User: A lysine on a strand of the ribosome-associated translation inhibitor RaiA, from a Candidatus Moranbacteria bacterium, is held by both side chains and backbone of a 63-residue minibinder. How does the rest fit?

The target, possibly one domain of the protein: MNIEFYHKNITSLGDATRAYVEEKLEALEKQTDIRDASVDIAQNKDGMFVMHVTVRAASGTEYNAEETQESVNACVDIIQDELRTQIRRDREKTRDLKRRGGRSLKKKMTIDTNARF

The starting binder: PEIIDLYPYEGGYYFERNGRRYYPDDEAQKTYYVDDNGTRHYLTYDEMEELFPEPVRYRPVPQ

Predicted starting complex, target first:
């Protein structure tokens, strides 16, 4: 996926830190097809790092998370988990997979027959 | 947003702005310049805001 970094009141990220952020966000591609991500990174006057990530799926859906932590790596760790949860919940809502078990019996016998229509 | 080119320099990078060279320091998480005495001056929050009023993108220049 394409990842763009935007910096406010912070120096450029070192190569290792940038690679860590990219790796953590690229792992989201295991869950859905992702077109691009925008990473906004700032440091506030207290020296804390504020990170906002927008991920845009191939479907057109946008997922957002924002965290403030003592390091950039800590921000992206938490944001990755939040984005994973949002993607999972969105896919479950779309497929109406909240119910376990009974759907599997119904889908095997009834839904396949109806799809012929 | 404004693109700031980062030029390779002895294990790090620099950029030039307003006639001065600035050096990102990844360990300090701050930008500095070197004064006439050879002393590093790390930019404060307000100095960074003045240097870059709007968000920027840093782009390493290939070597």

Expert: Every structure and binding verdict here is a prediction from a modeled interface, not a measurement. That lysine, target Lys8, forms a salt bridge with binder Glu49. Binder Val56 pairs backbone to backbone with target His7, while the binder's helix and Tyr58 meet the target loop from Asn9 to Ser12.

User: Take Y13F with Y58R. Binder Tyr13 has no steady contact; Tyr58 lies against target His7, Thr11 and Ser12 and hydrogen-bonds to Ile10's backbone.

Expert: Predicted binding is greatly reduced, and no reliable pose emerges. Arginine may be a poor substitute for a flat ring, though Y13F could also matter through the fold.

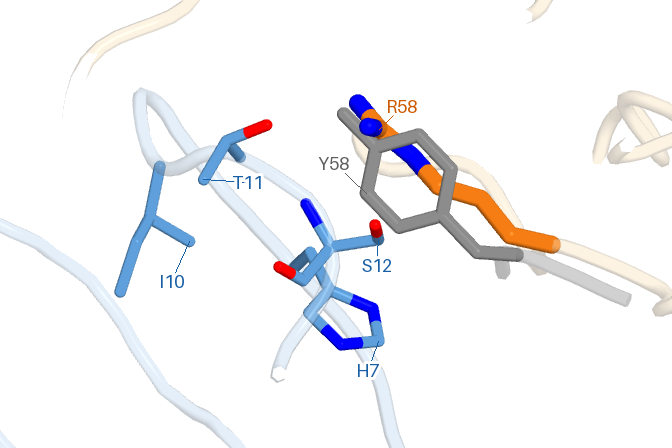
Y58R laid onto the earlier pose near target His7, Ile10, Thr11 and Ser12, with the old side chain gray, the new orange and target residues blue. Here and below, any dashes link polar atoms that lie close in one sampled model; the discussion ignores those that don't recur across predictions.

User: What about P55S and V56T? Binder Pro55 rests on target Lys8, and Val56 makes backbone hydrogen bonds with His7.

Expert: The design scores far below the start, with no dependable placement. Losing proline's rigidity could loosen the strand that pairs with the target.

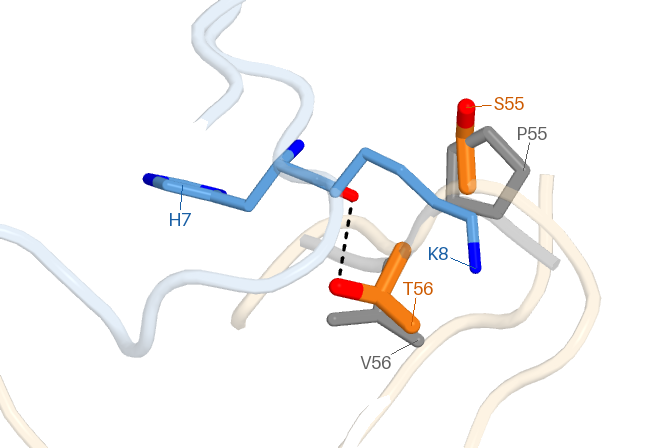
P55S and V56T beside target His7 and Lys8.

User: And D25N with Y45L? Binder Asp25 grazes target Thr11. Tyr45 covers Asn9, Asn44 and Lys45, its backbone bonding to Asn9.

Expert: The pair is predicted to be severely damaging, and the pose is uncertain. Leucine offers less surface than tyrosine, but either swap may contribute.

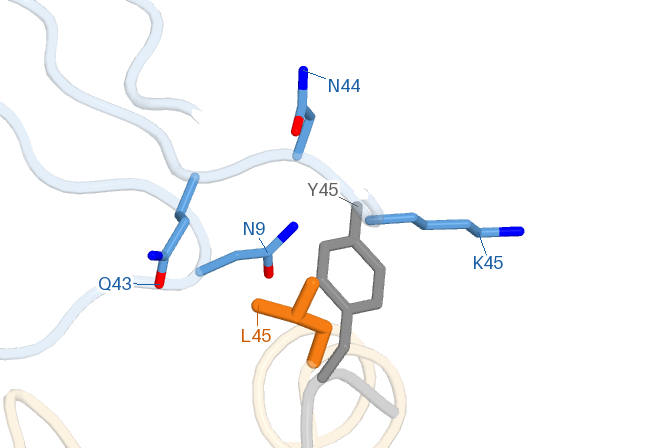
Y45L near target Asn9, Asn44 and Lys45.

User: F52E and Y58S? Binder Phe52 bonds through its backbone to target Lys8, and Tyr58 spans His7 to Ser12.

Expert: This is a much poorer predicted binder, and its pose shifts. Glu52 bonds to target Asn9's backbone and touches Thr11; Ser58 bonds to His7 and pairs with Phe5's backbone. Binder Tyr45 and Val56 each lose a backbone bond. Removing both rings seems to let the binder slip.

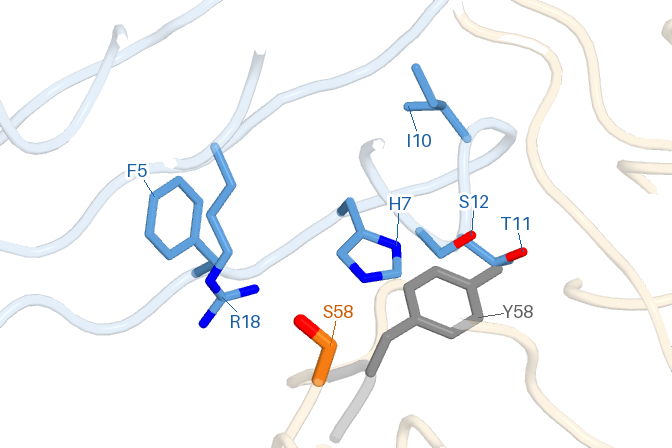
Y58S with target Phe5, His7 and Ile10 to Ser12.

User: Y45P with V56Y? Both original residues make backbone bonds, to target Asn9 and His7 respectively.

Expert: It is far inferior by the score, without a trustworthy pose. Proline may disturb the helix, and tyrosine may crowd the strand pairing.

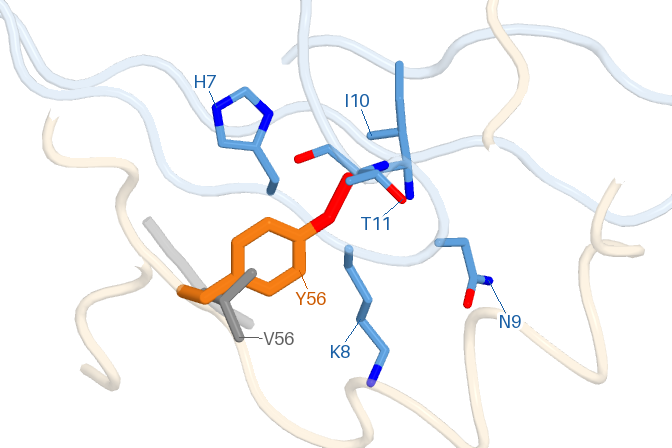
V56Y beside target His7 to Thr11.

User: P53Q and V56H? Binder Pro53's backbone bonds to target Lys8, next to Val56's pairing with His7.

Expert: Predicted binding drops sharply, and the binder finds no convincing position. These backbone contacts may depend on side chains that shape the chain, as proline and strand-favoring valine do.

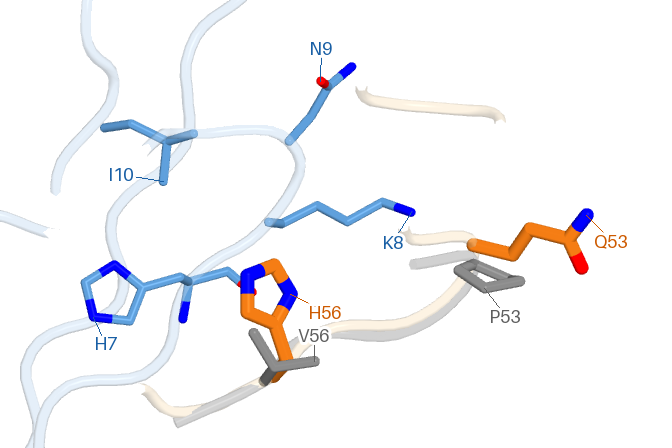
P53Q and V56H near target His7 to Ile10.

User: E27D with M48E? Binder Glu27 has no lasting contact, while Met48 lies against target Asn9 and Ile10.

Expert: It scores far below the start, again with an unreliable pose. A charge beside the nonpolar Ile10 is a plausible cause.

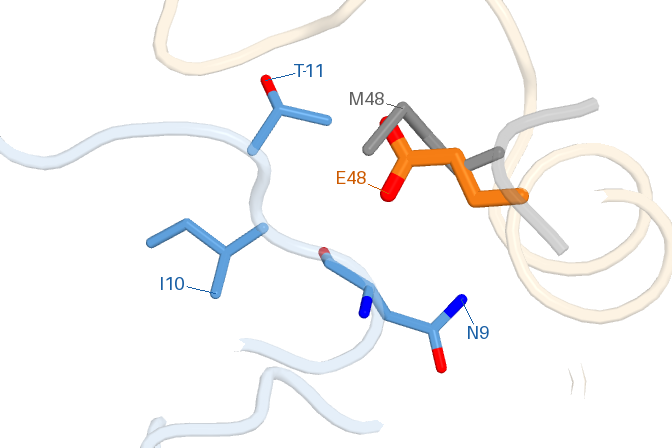
M48E beside target Asn9, Ile10 and Thr11.

User: M48L and Y58F change the binder's Met48, on target Asn9 and Ile10, and Tyr58, which bonds to Ile10's backbone. What follows?

Expert: A large loss in predicted binding, with no settled pose. Phenylalanine lacks tyrosine's hydroxyl, and branched leucine may fit less easily than flexible methionine.

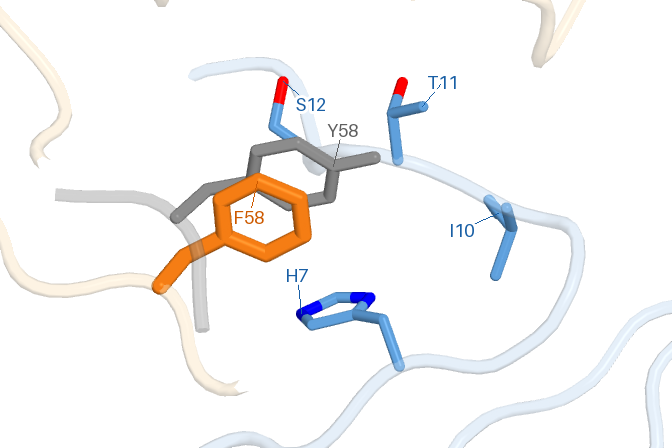
Y58F near target His7 and Ile10 to Ser12.

User: And Y45F with Y58F, at the tyrosines facing target Asn9 and Ile10?

Expert: This too is a much poorer predicted binder. Phe45 keeps its packing but loses the backbone bond to target Asn9. Phe58 loses the Ile10 bond and the Ser12 contact, and binder Val56 drops one bond to His7. Rings alone appear insufficient, so at least one hydroxyl probably matters.

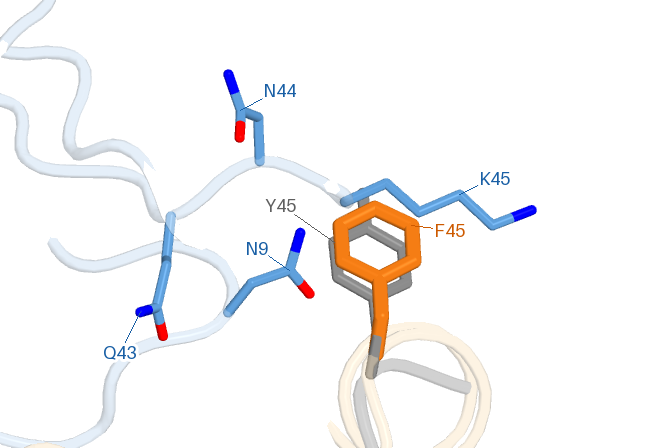
Y45F near target Asn9, Asn44 and Lys45.

User: E49D and Y58L? Binder Glu49 bridges to target Lys8 and bonds to Asn9; Tyr58 covers His7, Thr11 and Ser12.

Expert: They are predicted to be very damaging, leaving the pose undetermined. Aspartate keeps the charge but may fall short of its partners, and leucine has neither ring nor hydroxyl.

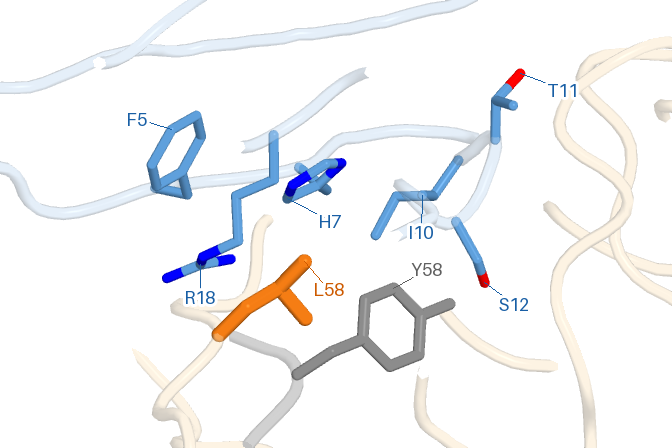
Y58L with target His7 and Ile10 to Ser12.

User: F52M with R57L? Binder Phe52's backbone meets target Lys8, while Arg57 forms a salt bridge with Glu4 and leans on Tyr6.

Expert: Predicted binding is reduced. Met52 keeps the backbone bond and Leu57 still touches target Tyr6, but the salt bridge is gone, which likely explains the decline.

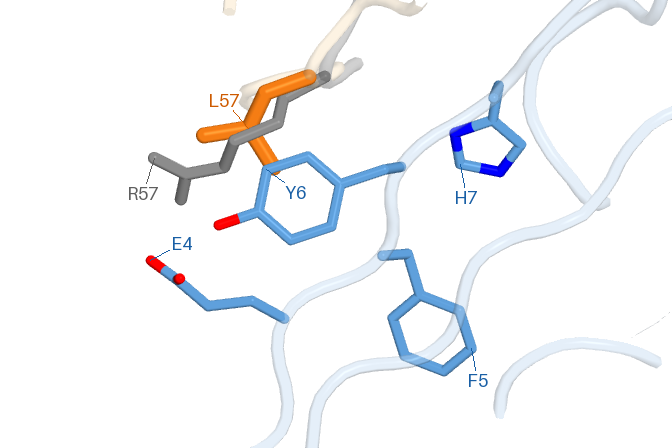
R57L beside target Glu4 to His7.

User: R57K and Y58N, then, replacing the binder's partner for target Glu4 and its ring over His7?

Expert: The design is inferior by the score. Lys57 preserves the salt bridge, and Asn58 bonds to target His7 and Thr11's backbone. However, the Ile10 bond disappears, as does one backbone bond each from binder Tyr45 and Val56. That suggests the smaller residue at 58 is the larger problem.

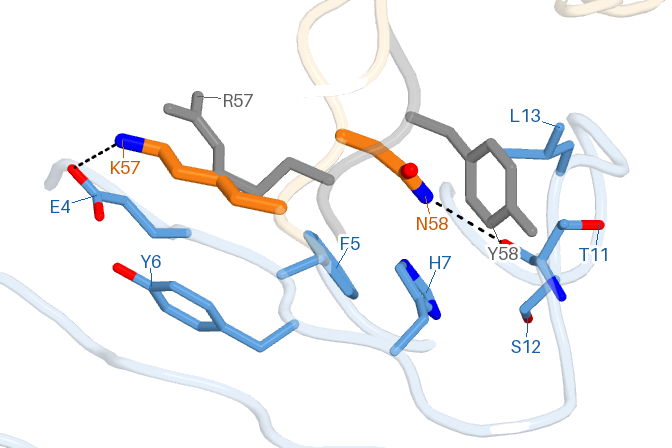
R57K and Y58N near target Glu4, Tyr6, His7, Thr11 and Ser12.

User: D26S with Y45L? Binder Asp26 touches target Gly14 and bonds to its backbone; Tyr45 covers Asn9, Asn44 and Lys45.

Expert: It scores below the start. Ser26 only brushes target Gly14, and Leu45 loses Asn44 and its bond to Asn9, although binder Glu49 gains one there. Both smaller residues seem to give up surface. Since a pose survives, Y45L alone may not explain the earlier collapse with D25N.

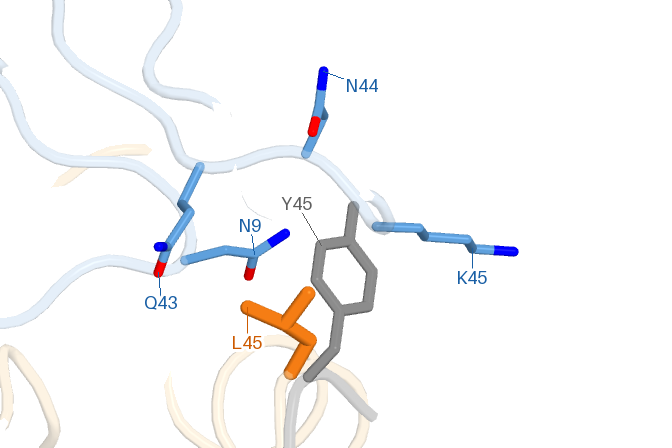
Y45L among target Asn9, Gln43, Asn44 and Lys45.

User: P53L and P55L? Both binder prolines contact target Lys8.

Expert: Predicted binding is far lower, with no credible pose. The prolines probably stiffen the loop around the lysine, which leucine cannot do.

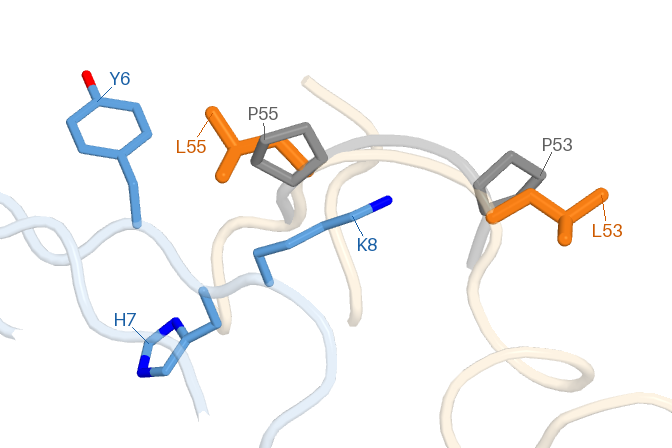
P53L and P55L beside target Tyr6, His7 and Lys8.

User: D26T with Q29V? Binder Asp26 bonds to target Gly14's backbone, and Gln29 rests on Phe49.

Expert: This is a better predicted binder and replaces the start as the working design. Thr26 stays against target Gly14 without the hydrogen bond, while Val29 touches both Ile10 and Phe49. Binder Tyr45 now bonds to Asn9 through its side chain instead of its backbone, and Glu49 adds a backbone bond there. Valine plausibly suits the nonpolar patch, though neither swap is tested alone.

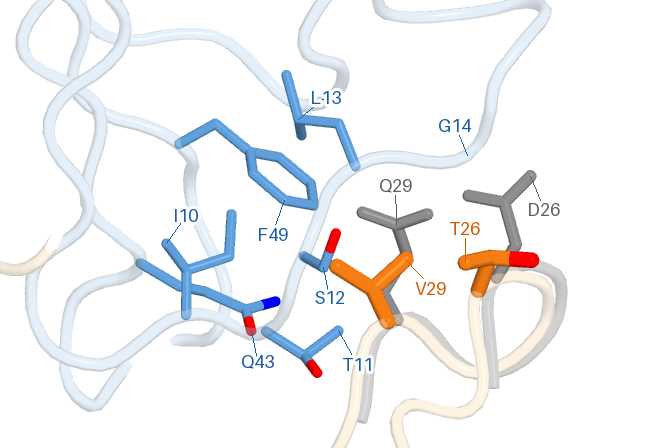
D26T and Q29V near target Ile10, Gly14 and Phe49.

User: On that design, P24E and T26H? Binder Pro24 touches target Ser12, and Thr26 touches Gly14.

Expert: Predicted binding is improved, so this becomes the working design, with Val29 retained. Glu24 and His26 each hydrogen-bond to both the side chain and backbone of target Ser12. Glu24 also reaches Thr11, and His26 keeps Gly14. These gains apparently outweigh binder Thr31's lost bond to Thr11.

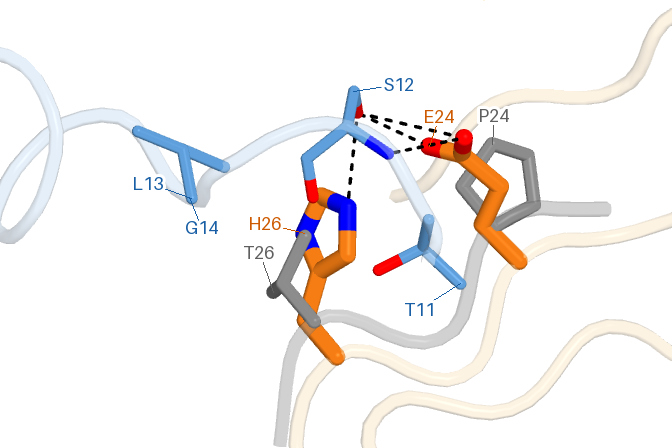
P24E and T26H beside target Thr11 to Gly14.

User: E24F with E49R? Binder Glu24 bonds to target Ser12, and Glu49 holds Lys8 and Asn9.

Expert: It scores far below the working design, and no pose can be trusted. Phenylalanine's side chain cannot make the Ser12 bonds, and arginine likely repels Lys8.

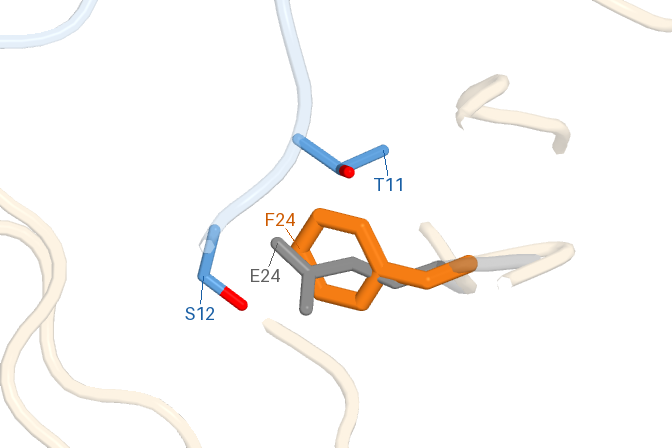
E24F laid onto the earlier pose beside target Thr11 and Ser12.

User: Which design is best overall?

Expert: The one carrying P24E, D26H and Q29V relative to the start. It is a much better predicted binder, with a confidently modeled interface.

Its sequence: PEIIDLYPYEGGYYFERNGRRYYEDHEAVKTYYVDDNGTRHYLTYDEMEELFPEPVRYRPVPQ

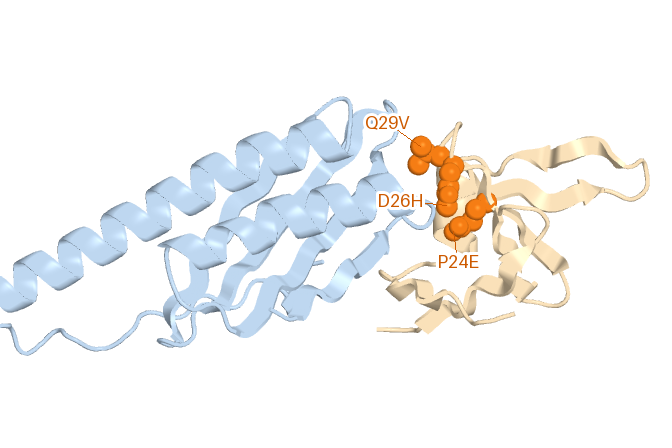
The final complex, with the target pale blue, the binder pale orange and side chains differing from the start as orange spheres.

User: What does this target want from a binder?

Expert: Swaps come in pairs, so single-position preferences are inferences. Along the target's strand, the predictions favor a positive residue at binder position 57 for Glu4, Val56 pairing with His7, and Glu49 for Lys8, with Pro53 and Pro55 shaping the neighboring loop. Around target Asn9 to Ser12, they favor Tyr45, Met48 and Tyr58, and both tyrosines seem worth keeping with their hydroxyls.

The predicted gains come from a compact nonpolar residue at binder position 29, against target Ile10 and Phe49, and hydrogen-bonding side chains at 24 and 26 that reach Ser12. The predictions argue against shrinking the tyrosines, replacing Pro53, Pro55 or Val56, adding charge at 48, or removing or reversing the charges that meet target Glu4 and Lys8.